# An antibody Fv against a Thermosynechococcus UPF0033 protein

An aspartate on a helix, surrounded by side chains from both antibody chains, marked the centre of the site on this target, a UPF0033 domain-containing protein from Thermosynechococcus. None of these binders was made or assayed, and all structures and binding effects are predictions.

Target sequence: METLDLRGTPCPLNFVRTKLRLQQLPPQQPLEVWLDAGEPIEQVPDSLRMAGYEVLRIEPRQDYFALQVQRPA

Starting Fv: VH: EVQLVESGGGVVQPGGSLRLSCAASGFDFSEHAMHWVRQAPGKGLEWVSVIYSGGGEKYYADSVKGRFSISRDDSKNSLYLQMNSLRTEDTALYYCAKRNILTGEGTEIIALALAVWGQGTTVTVSS VL: QSVLTQPPSASGTPGQRVTISCSGSSSDSGGNYINWYQQLPGTAPKLLIYSNSNRPSGVPDRFSGSKSGTSASLAISGLQSEDEADYYCAAHGRRSPQVFGGGTKLTVL

The predicted pose of the binder on its target:
Amino acid sequence: METLDLRGTPCPLNFVRTKLRLQQLPPQQPLEVWLDAGEPIEQVPDSLRMAGYEVLRIEPRQDYFALQVQRPA
Amino acid sequence: EVQLVESGGGVVQPGGSLRLSCAASGFDFSEHAMHWVRQAPGKGLEWVSVIYSGGGEKYYADSVKGRFSISRDDSKNSLYLQMNSLRTEDTALYYCAKRNILTGEGTEIIALALAVWGQGTTVTVSS
Amino acid sequence: QSVLTQPPSASGTPGQRVTISCSGSSSDSGGNYINWYQQLPGTAPKLLIYSNSNRPSGVPDRFSGSKSGTSASLAISGLQSEDEADYYCAAHGRRSPQVFGGGTKLTVL
Repeated sequence: METLDLRGTPCPLNFVRTKLRLQQLPPQQPLEVWLDAGEPIEQVPDSLRMAGYEVLRIEPRQDYFALQVQRPA
Repeated sequence: EVQLVESGGGVVQPGGSLRLSCAASGFDFSEHAMHWVRQAPGKGLEWVSVIYSGGGEKYYADSVKGRFSISRDDSKNSLYLQMNSLRTEDTALYYCAKRNILTGEGTEIIALALAVWGQGTTVTVSS
Repeated sequence: QSVLTQPPSASGTPGQRVTISCSGSSSDSGGNYINWYQQLPGTAPKLLIYSNSNRPSGVPDRFSGSKSGTSASLAISGLQSEDEADYYCAAHGRRSPQVFGGGTKLTVL
């Protein structure tokens, strides 16, 4: 699973970077994105869902969150 | 103690305006997205709007787009809903709410679900 | 556009098991996690179940949730009179971060 580290990247830039990377991947190829607590983890999953991407899971790490997301079929 | 307290409800004629407020305490308001949810008398819950941290991103239910405006003032720990061009179908109890980060048992699945709600403020639109 | 369909009412007697269904249109509920809210008469909603099957601290284990495809279910075992409430399922919608079902009024006979 490809990983994109967006810790320290503010909204909306983290969302834009996630979209751009997803568009380089085939449909249903998961991307793991690392996001800070606070605004990033509250906003980016919502923005991705509304843009038509599938949020598969959110996983807590020690001091960040791992978001798994993919393009739909 | 986490609290959300709504105010500013009242009675207004169709076409009128109201501004609702939600006072937040017991958490870092500036780091959280805030939501409005309404409930018409005897009816179910309807999501109305969200505003994210920093106030840059906002979304609205189709039923209120162009008429309602959500805003926040982080220095006052306050959330607002400006309601214009009010209609009788906007009559409802209006709640403010926020999501909590929730951990799952066994699988460590995290959810962000509306876990904190205020008591609501009543808006009545009638002639 | 996102629609979550619940039966408008349900009933049972104390001690029985009751289920409340929540079905969505395909893509709006596909892959989404379902949350459940309990609303006691005259009170604000309370989070009852999150991410299909998880209980927040303080929610009794007689409440359980499950999801299969676009259909979710809330089950209440050992039904008690205090369970008389409205129950809402909720998910992320295609056009909003939150969509609620129409609600189910549970009566304890």

Numbering is sequential along each chain. Antibody residues are labelled heavy or light, and the rest, including the central Asp46, belong to the target. Each variant was built on the best design so far, the incumbent, and compared with it.

## Around the central helix

Light Ser96Asp replaced a CDR-L3 serine that grazed Met50. Predicted binding was reduced. The aspartate found no lasting partner, and a charge was probably ill suited to the edge of a hydrophobic methionine.

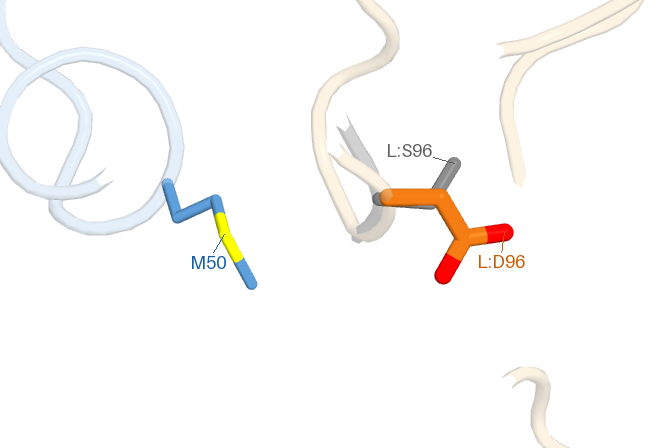
Light Ser96Asp near Met50, with the old side chain in gray, the new one in orange and target residues in blue. Throughout, dashed lines are the polar contacts of just the one model drawn; the description keeps to bonds found in a majority of the models.

Heavy Tyr52Glu changed a CDR-H2 tyrosine that lay against Glu42, Gln43 and Asp46 and hydrogen-bonded to Asp46. The result was a large predicted loss. No reliable pose emerged, plausibly because the ring and hydroxyl had given way to a negative charge among acidic residues.

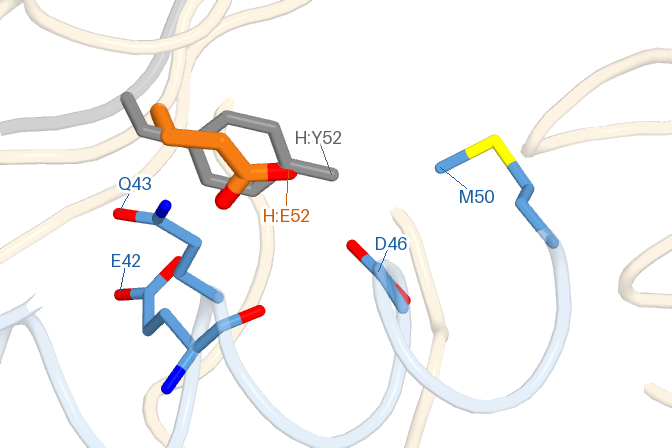
Heavy Tyr52Glu overlaid on the incumbent's pose, with Glu42, Gln43, Asp46 and Met50.

Heavy Leu112Ile moved the branch point of a CDR-H3 side chain resting on Glu42. It came out behind in the prediction. The isoleucine only brushed Asp46, and hydrogen bonds from heavy His32 to Glu42 and from light Tyr33 to the Leu56 backbone disappeared. New contacts, including a salt bridge from heavy Arg99 to Glu42, did not compensate. Leucine's shape apparently fitted better.

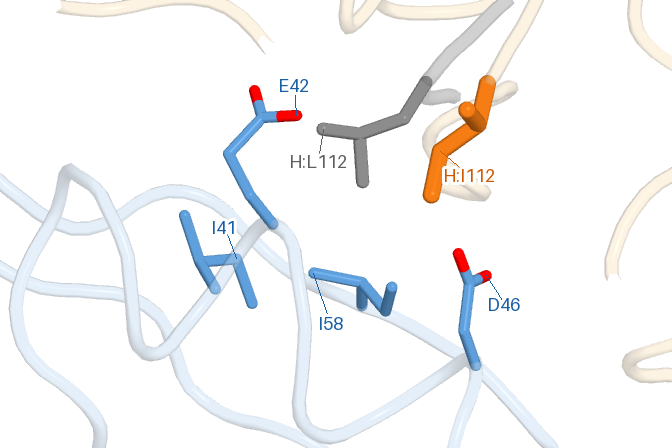
Heavy Leu112Ile with Ile41, Glu42, Asp46 and Ile58.

Heavy Ala33Gln enlarged a CDR-H1 residue whose backbone hydrogen-bonded to Glu42. This was computed to be strongly unfavorable. The complex could not be placed with confidence, suggesting little room for a longer side chain.

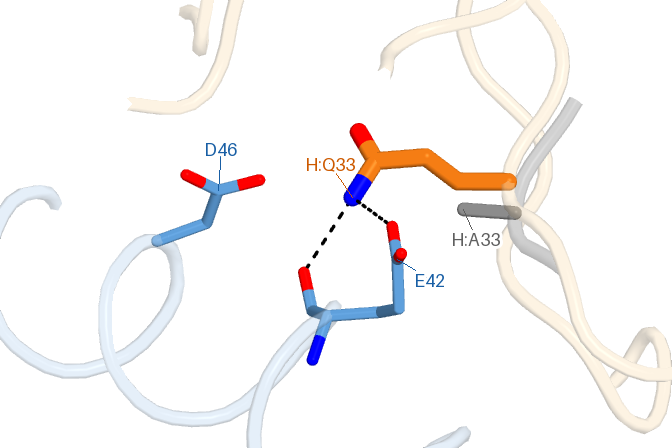
Heavy Ala33Gln with Glu42 and Asp46.

Heavy Glu31His was paired with heavy Arg99Lys. The glutamate had skimmed Gly38, Glu39 and Glu42, while the arginine formed a salt bridge with Asp46 and a hydrogen bond to the Glu42 backbone. Predicted binding was essentially unchanged, and the incumbent stayed. Histidine kept the same marginal contacts, but lysine made only faint ones with Glu42 and Asp46. Retaining the positive charge may have sufficed, or the changes may have offset each other.

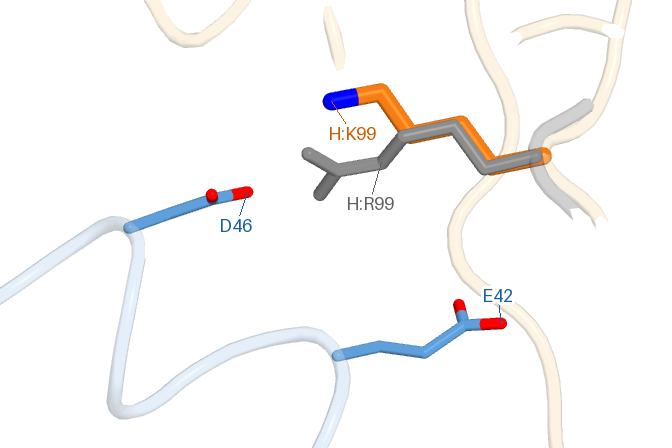
Heavy Arg99Lys with Glu42 and Asp46.

Heavy Ala33Pro, at the backbone bond to Glu42, was combined with light Ser96Asp beside Met50. The pair fell far behind in the prediction and had no dependable pose. The aspartate alone had cost less, so proline probably added to the damage: it is bulkier than alanine and lacks a backbone NH.

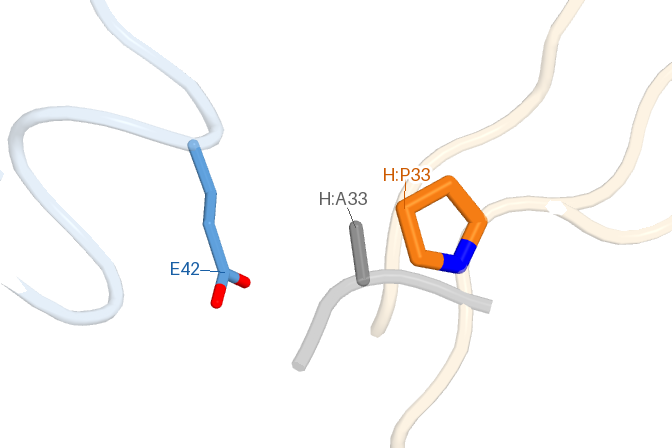
Heavy Ala33Pro with Glu42.

Light Pro97Asp replaced a CDR-L3 proline that leaned on Asp46. Predicted binding was sharply reduced. With the pose uncertain, repulsion from Asp46 and a loosened loop were both possible causes.

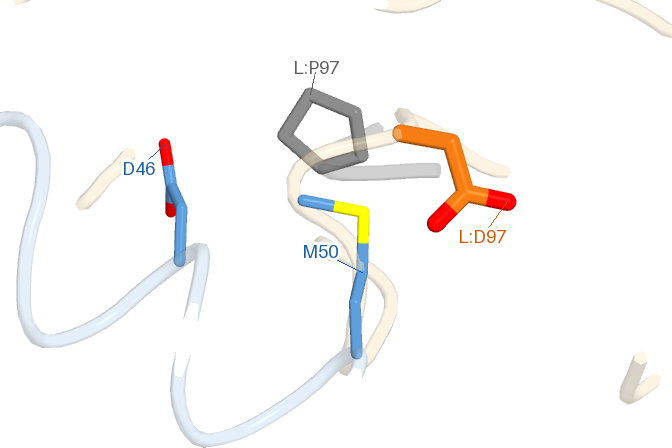
Light Pro97Asp overlaid on the incumbent's pose, with Asp46 and Met50.

Heavy Tyr52Leu and heavy Arg99Gln together changed the tyrosine that hydrogen-bonded to Asp46 and the arginine that paired with its charge. A large predicted loss followed. No convincing pose remained, consistent with Asp46 needing these polar partners, although the two effects could not be separated.

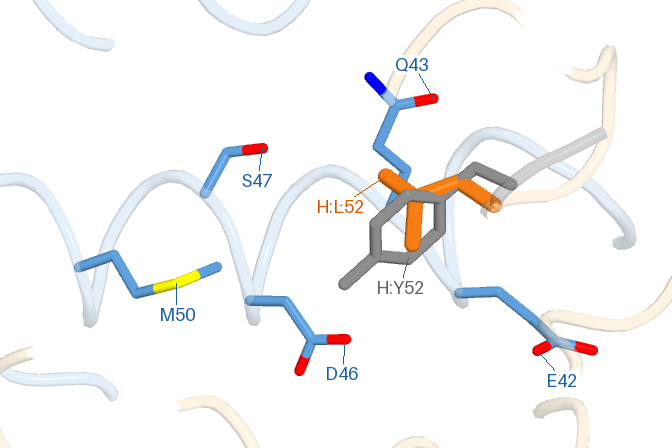
Heavy Tyr52Leu overlaid on the incumbent's pose, with Glu42, Gln43, Asp46, Ser47 and Met50.

Heavy Tyr52Phe kept the ring that covered Glu42 and Gln43 and removed only the hydroxyl bonded to Asp46. The change was computed to be highly unfavorable, and the pose was again unresolved. This pointed to the hydroxyl itself as important, since covering a carboxylate without offering it a hydrogen bond is costly.

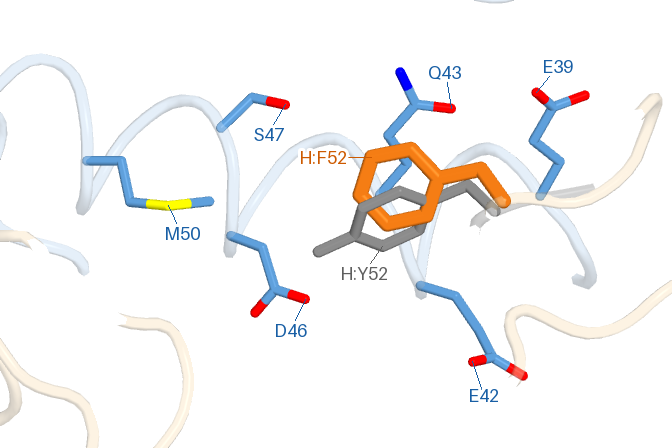
Heavy Tyr52Phe overlaid on the incumbent's pose, with Glu39, Glu42, Gln43, Asp46, Ser47 and Met50.

Light His92Asp replaced a CDR-L3 histidine that hydrogen-bonded to Asp46 and lay against both Asp46 and Arg49. It gave a large predicted gain and became the incumbent. The aspartate gave up the bond to Asp46, stayed against Arg49 and formed a salt bridge with it. Unlike light positions 96 and 97, this position evidently offered an acid a positive partner within reach.

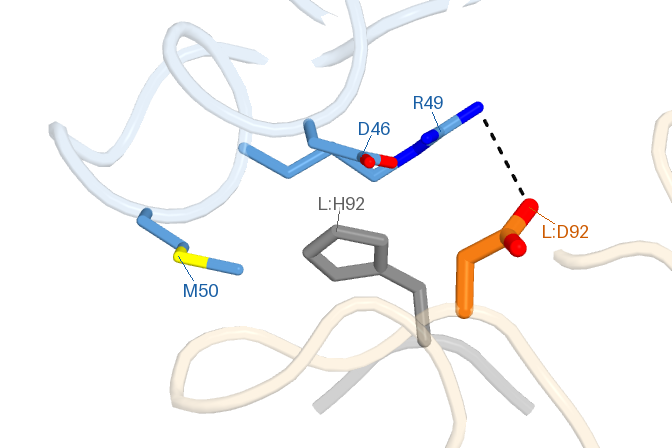
Light His92Asp with Asp46, Arg49 and Met50.

## The strand edge and the rim of the site

Heavy Glu31Ser came with heavy Ile110Val. The glutamate was peripheral, near Gly38, Glu39 and Glu42. The CDR-H3 isoleucine bonded backbone to backbone with Ile58 and nestled against Ile58, Pro60 and Phe65. Predicted binding was about the same, and the pair was not kept. Valine preserved those contacts and added Glu59, serine remained marginal, and heavy Ser53 settled against Glu39. A backbone bond needs no particular side chain, which probably helped a similar branched residue to serve.

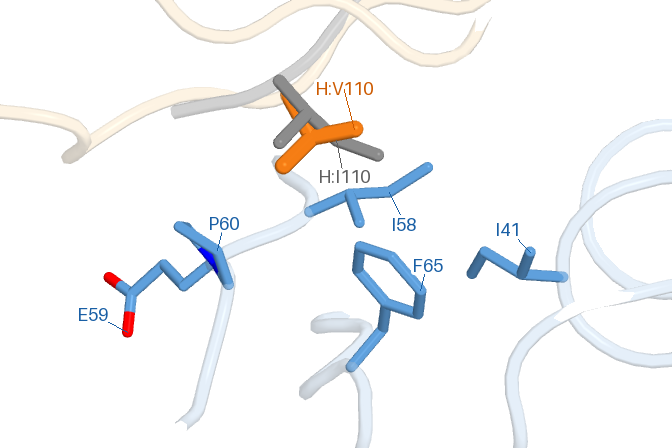
Heavy Ile110Val with Ile41, Ile58, Glu59, Pro60 and Phe65.

Light Arg95Gly removed a side chain from a residue in glancing contact with Met50. The prediction put it behind the incumbent. The faint contact persisted, but heavy Arg99 lost its bond to the Glu42 backbone and light Asp92 sat close to the like-charged Asp46. The effect was probably indirect, through a more flexible loop or less positive charge near an acidic surface.

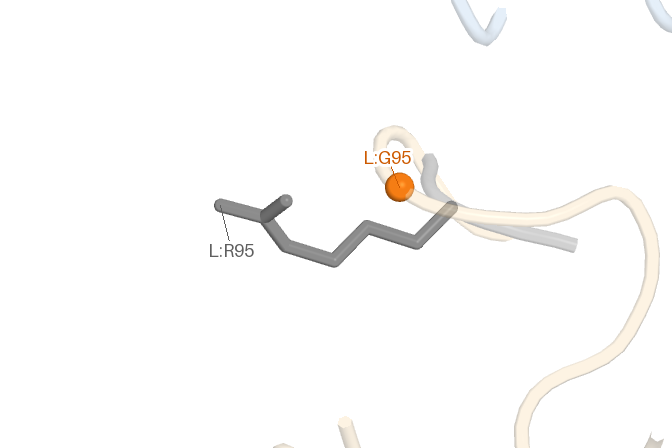
Light Arg95Gly, with no target residue close enough to be drawn.

Heavy Ile101Ser was combined with light Gly93Leu. The isoleucine had rested on Phe65, and the glycine had just reached Arg49 and Met50. Predicted binding dropped steeply. The Fv adopted a different pose in which neither new residue held a stable contact. Lost hydrophobic packing, crowding in CDR-L3, or both could have been responsible.

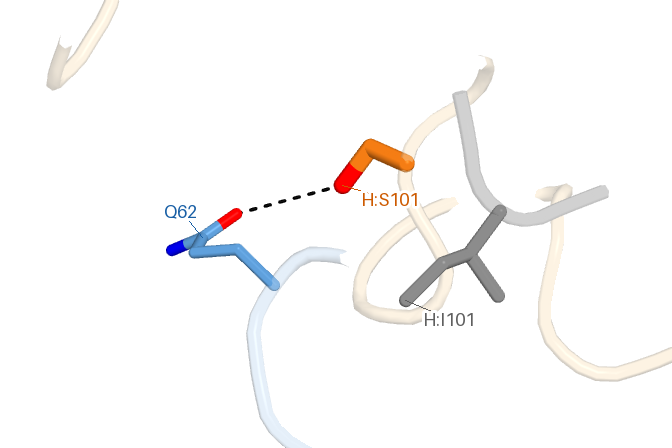
Heavy Ile101Ser near Gln62, with the incumbent overlaid on the variant's pose.

## CDR-H2 and CDR-H3 across the helix and strand

Heavy Tyr52Ser put a short hydroxyl-bearing side chain in place of the tyrosine spanning Glu42, Gln43 and Asp46. It brought a large predicted loss. Serine touched only Gln43 and the pose shifted. Heavy Tyr59 lost a hydrogen bond to Ser47, heavy Arg99 its bond to the Glu42 backbone, and heavy Ile101 its contact with Phe65. Contacts gained elsewhere, such as heavy Glu57 bonding to Ser47, did not make up for this. The hydroxyl apparently needed the ring's length to reach Asp46.

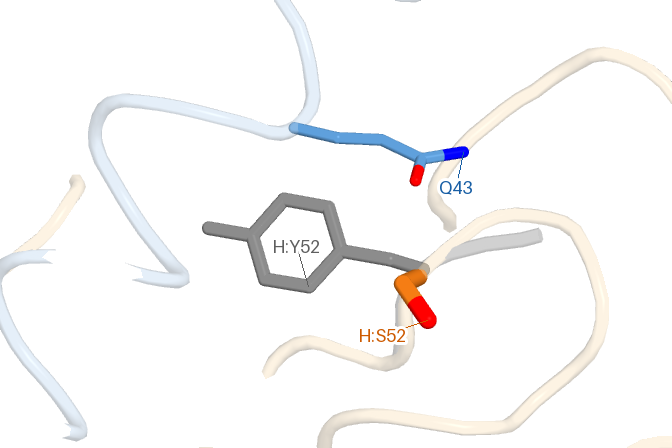
Heavy Tyr52Ser near Gln43, with the incumbent overlaid on the variant's pose.

Heavy Tyr52Asn and heavy Arg99Lys again altered the residues that held Asp46 and contacted Glu42. The combination was computed to be very unfavorable. In a different pose, asparagine lay against Gln43 and hydrogen-bonded to it, lysine only grazed Glu42, and neither engaged Asp46. Lysine had been tolerated in an earlier pairing, making the missing tyrosine the likelier cause, though this was not isolated.

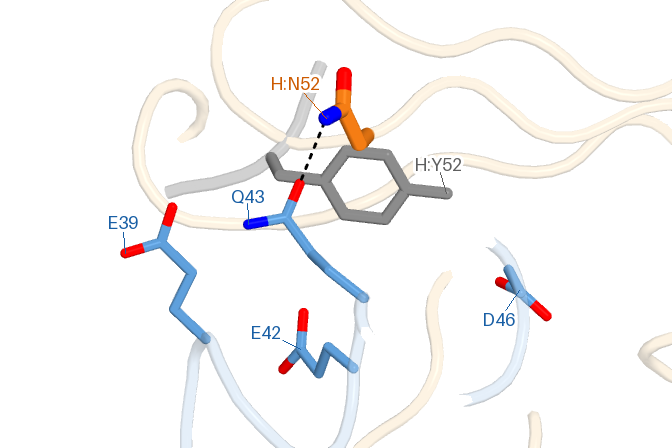
Heavy Tyr52Asn with Glu39, Glu42, Gln43 and Asp46.

Heavy Gly55Ser and heavy Ile109Glu changed a CDR-H2 glycine at the fringe of Glu39 and a CDR-H3 isoleucine lying on Arg57. Predicted binding was improved, and both changes were kept. Serine hydrogen-bonded to Glu39 through backbone and side chain, while glutamate retained the packing on Arg57 and added a salt bridge. Heavy Glu57 also gained a hydrogen bond to Gln43, although light Asp92 lay close to Asp46. Both new side chains complemented their neighbors, and the gain could not be assigned to either alone.

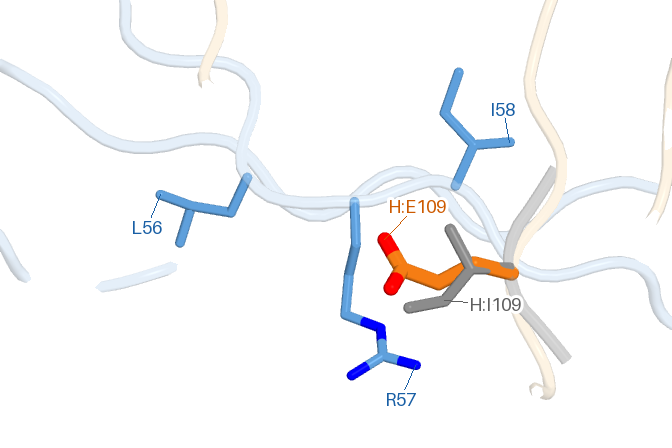
Heavy Ile109Glu with Leu56, Arg57 and Ile58.

## The resulting interface

The best design carried light His92Asp, heavy Gly55Ser and heavy Ile109Glu. It came out far ahead of the start in the prediction, with a confidently modelled interface.

Final Fv: VH: EVQLVESGGGVVQPGGSLRLSCAASGFDFSEHAMHWVRQAPGKGLEWVSVIYSGSGEKYYADSVKGRFSISRDDSKNSLYLQMNSLRTEDTALYYCAKRNILTGEGTEEIALALAVWGQGTTVTVSS VL: QSVLTQPPSASGTPGQRVTISCSGSSSDSGGNYINWYQQLPGTAPKLLIYSNSNRPSGVPDRFSGSKSGTSASLAISGLQSEDEADYYCAADGRRSPQVFGGGTKLTVL

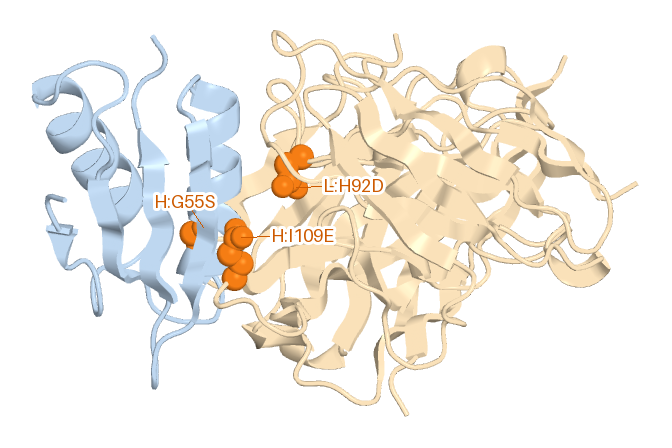
The whole final complex, with the target in pale blue, the binder in pale orange and side chains that differ from the start as orange spheres.

## What the target wanted

On the acidic helix, the predictions favored tyrosine at heavy 52, its ring across Glu42 and Gln43 and its hydroxyl on Asp46. No replacement tried there was tolerated. Heavy Arg99 supplied the opposing charge, heavy Ala33 a backbone bond to Glu42, and heavy Leu112 and light Pro97 close packing. Heavy Ser55, Glu57 and Tyr59 hydrogen-bonded to Glu39, Gln43 and Ser47, respectively.

Acids were favored where they could reach a target arginine: most clearly at light 92 facing Arg49, and, as part of a pair, at heavy 109 facing Arg57. The strand edge suited a backbone partner for Ile58 and branched hydrophobic side chains at heavy 101 and 110 against Phe65.

The predictions argued against acids at heavy 52, light 96 and light 97, glutamine or proline at heavy 33, isoleucine at heavy 112, and glycine at light 95.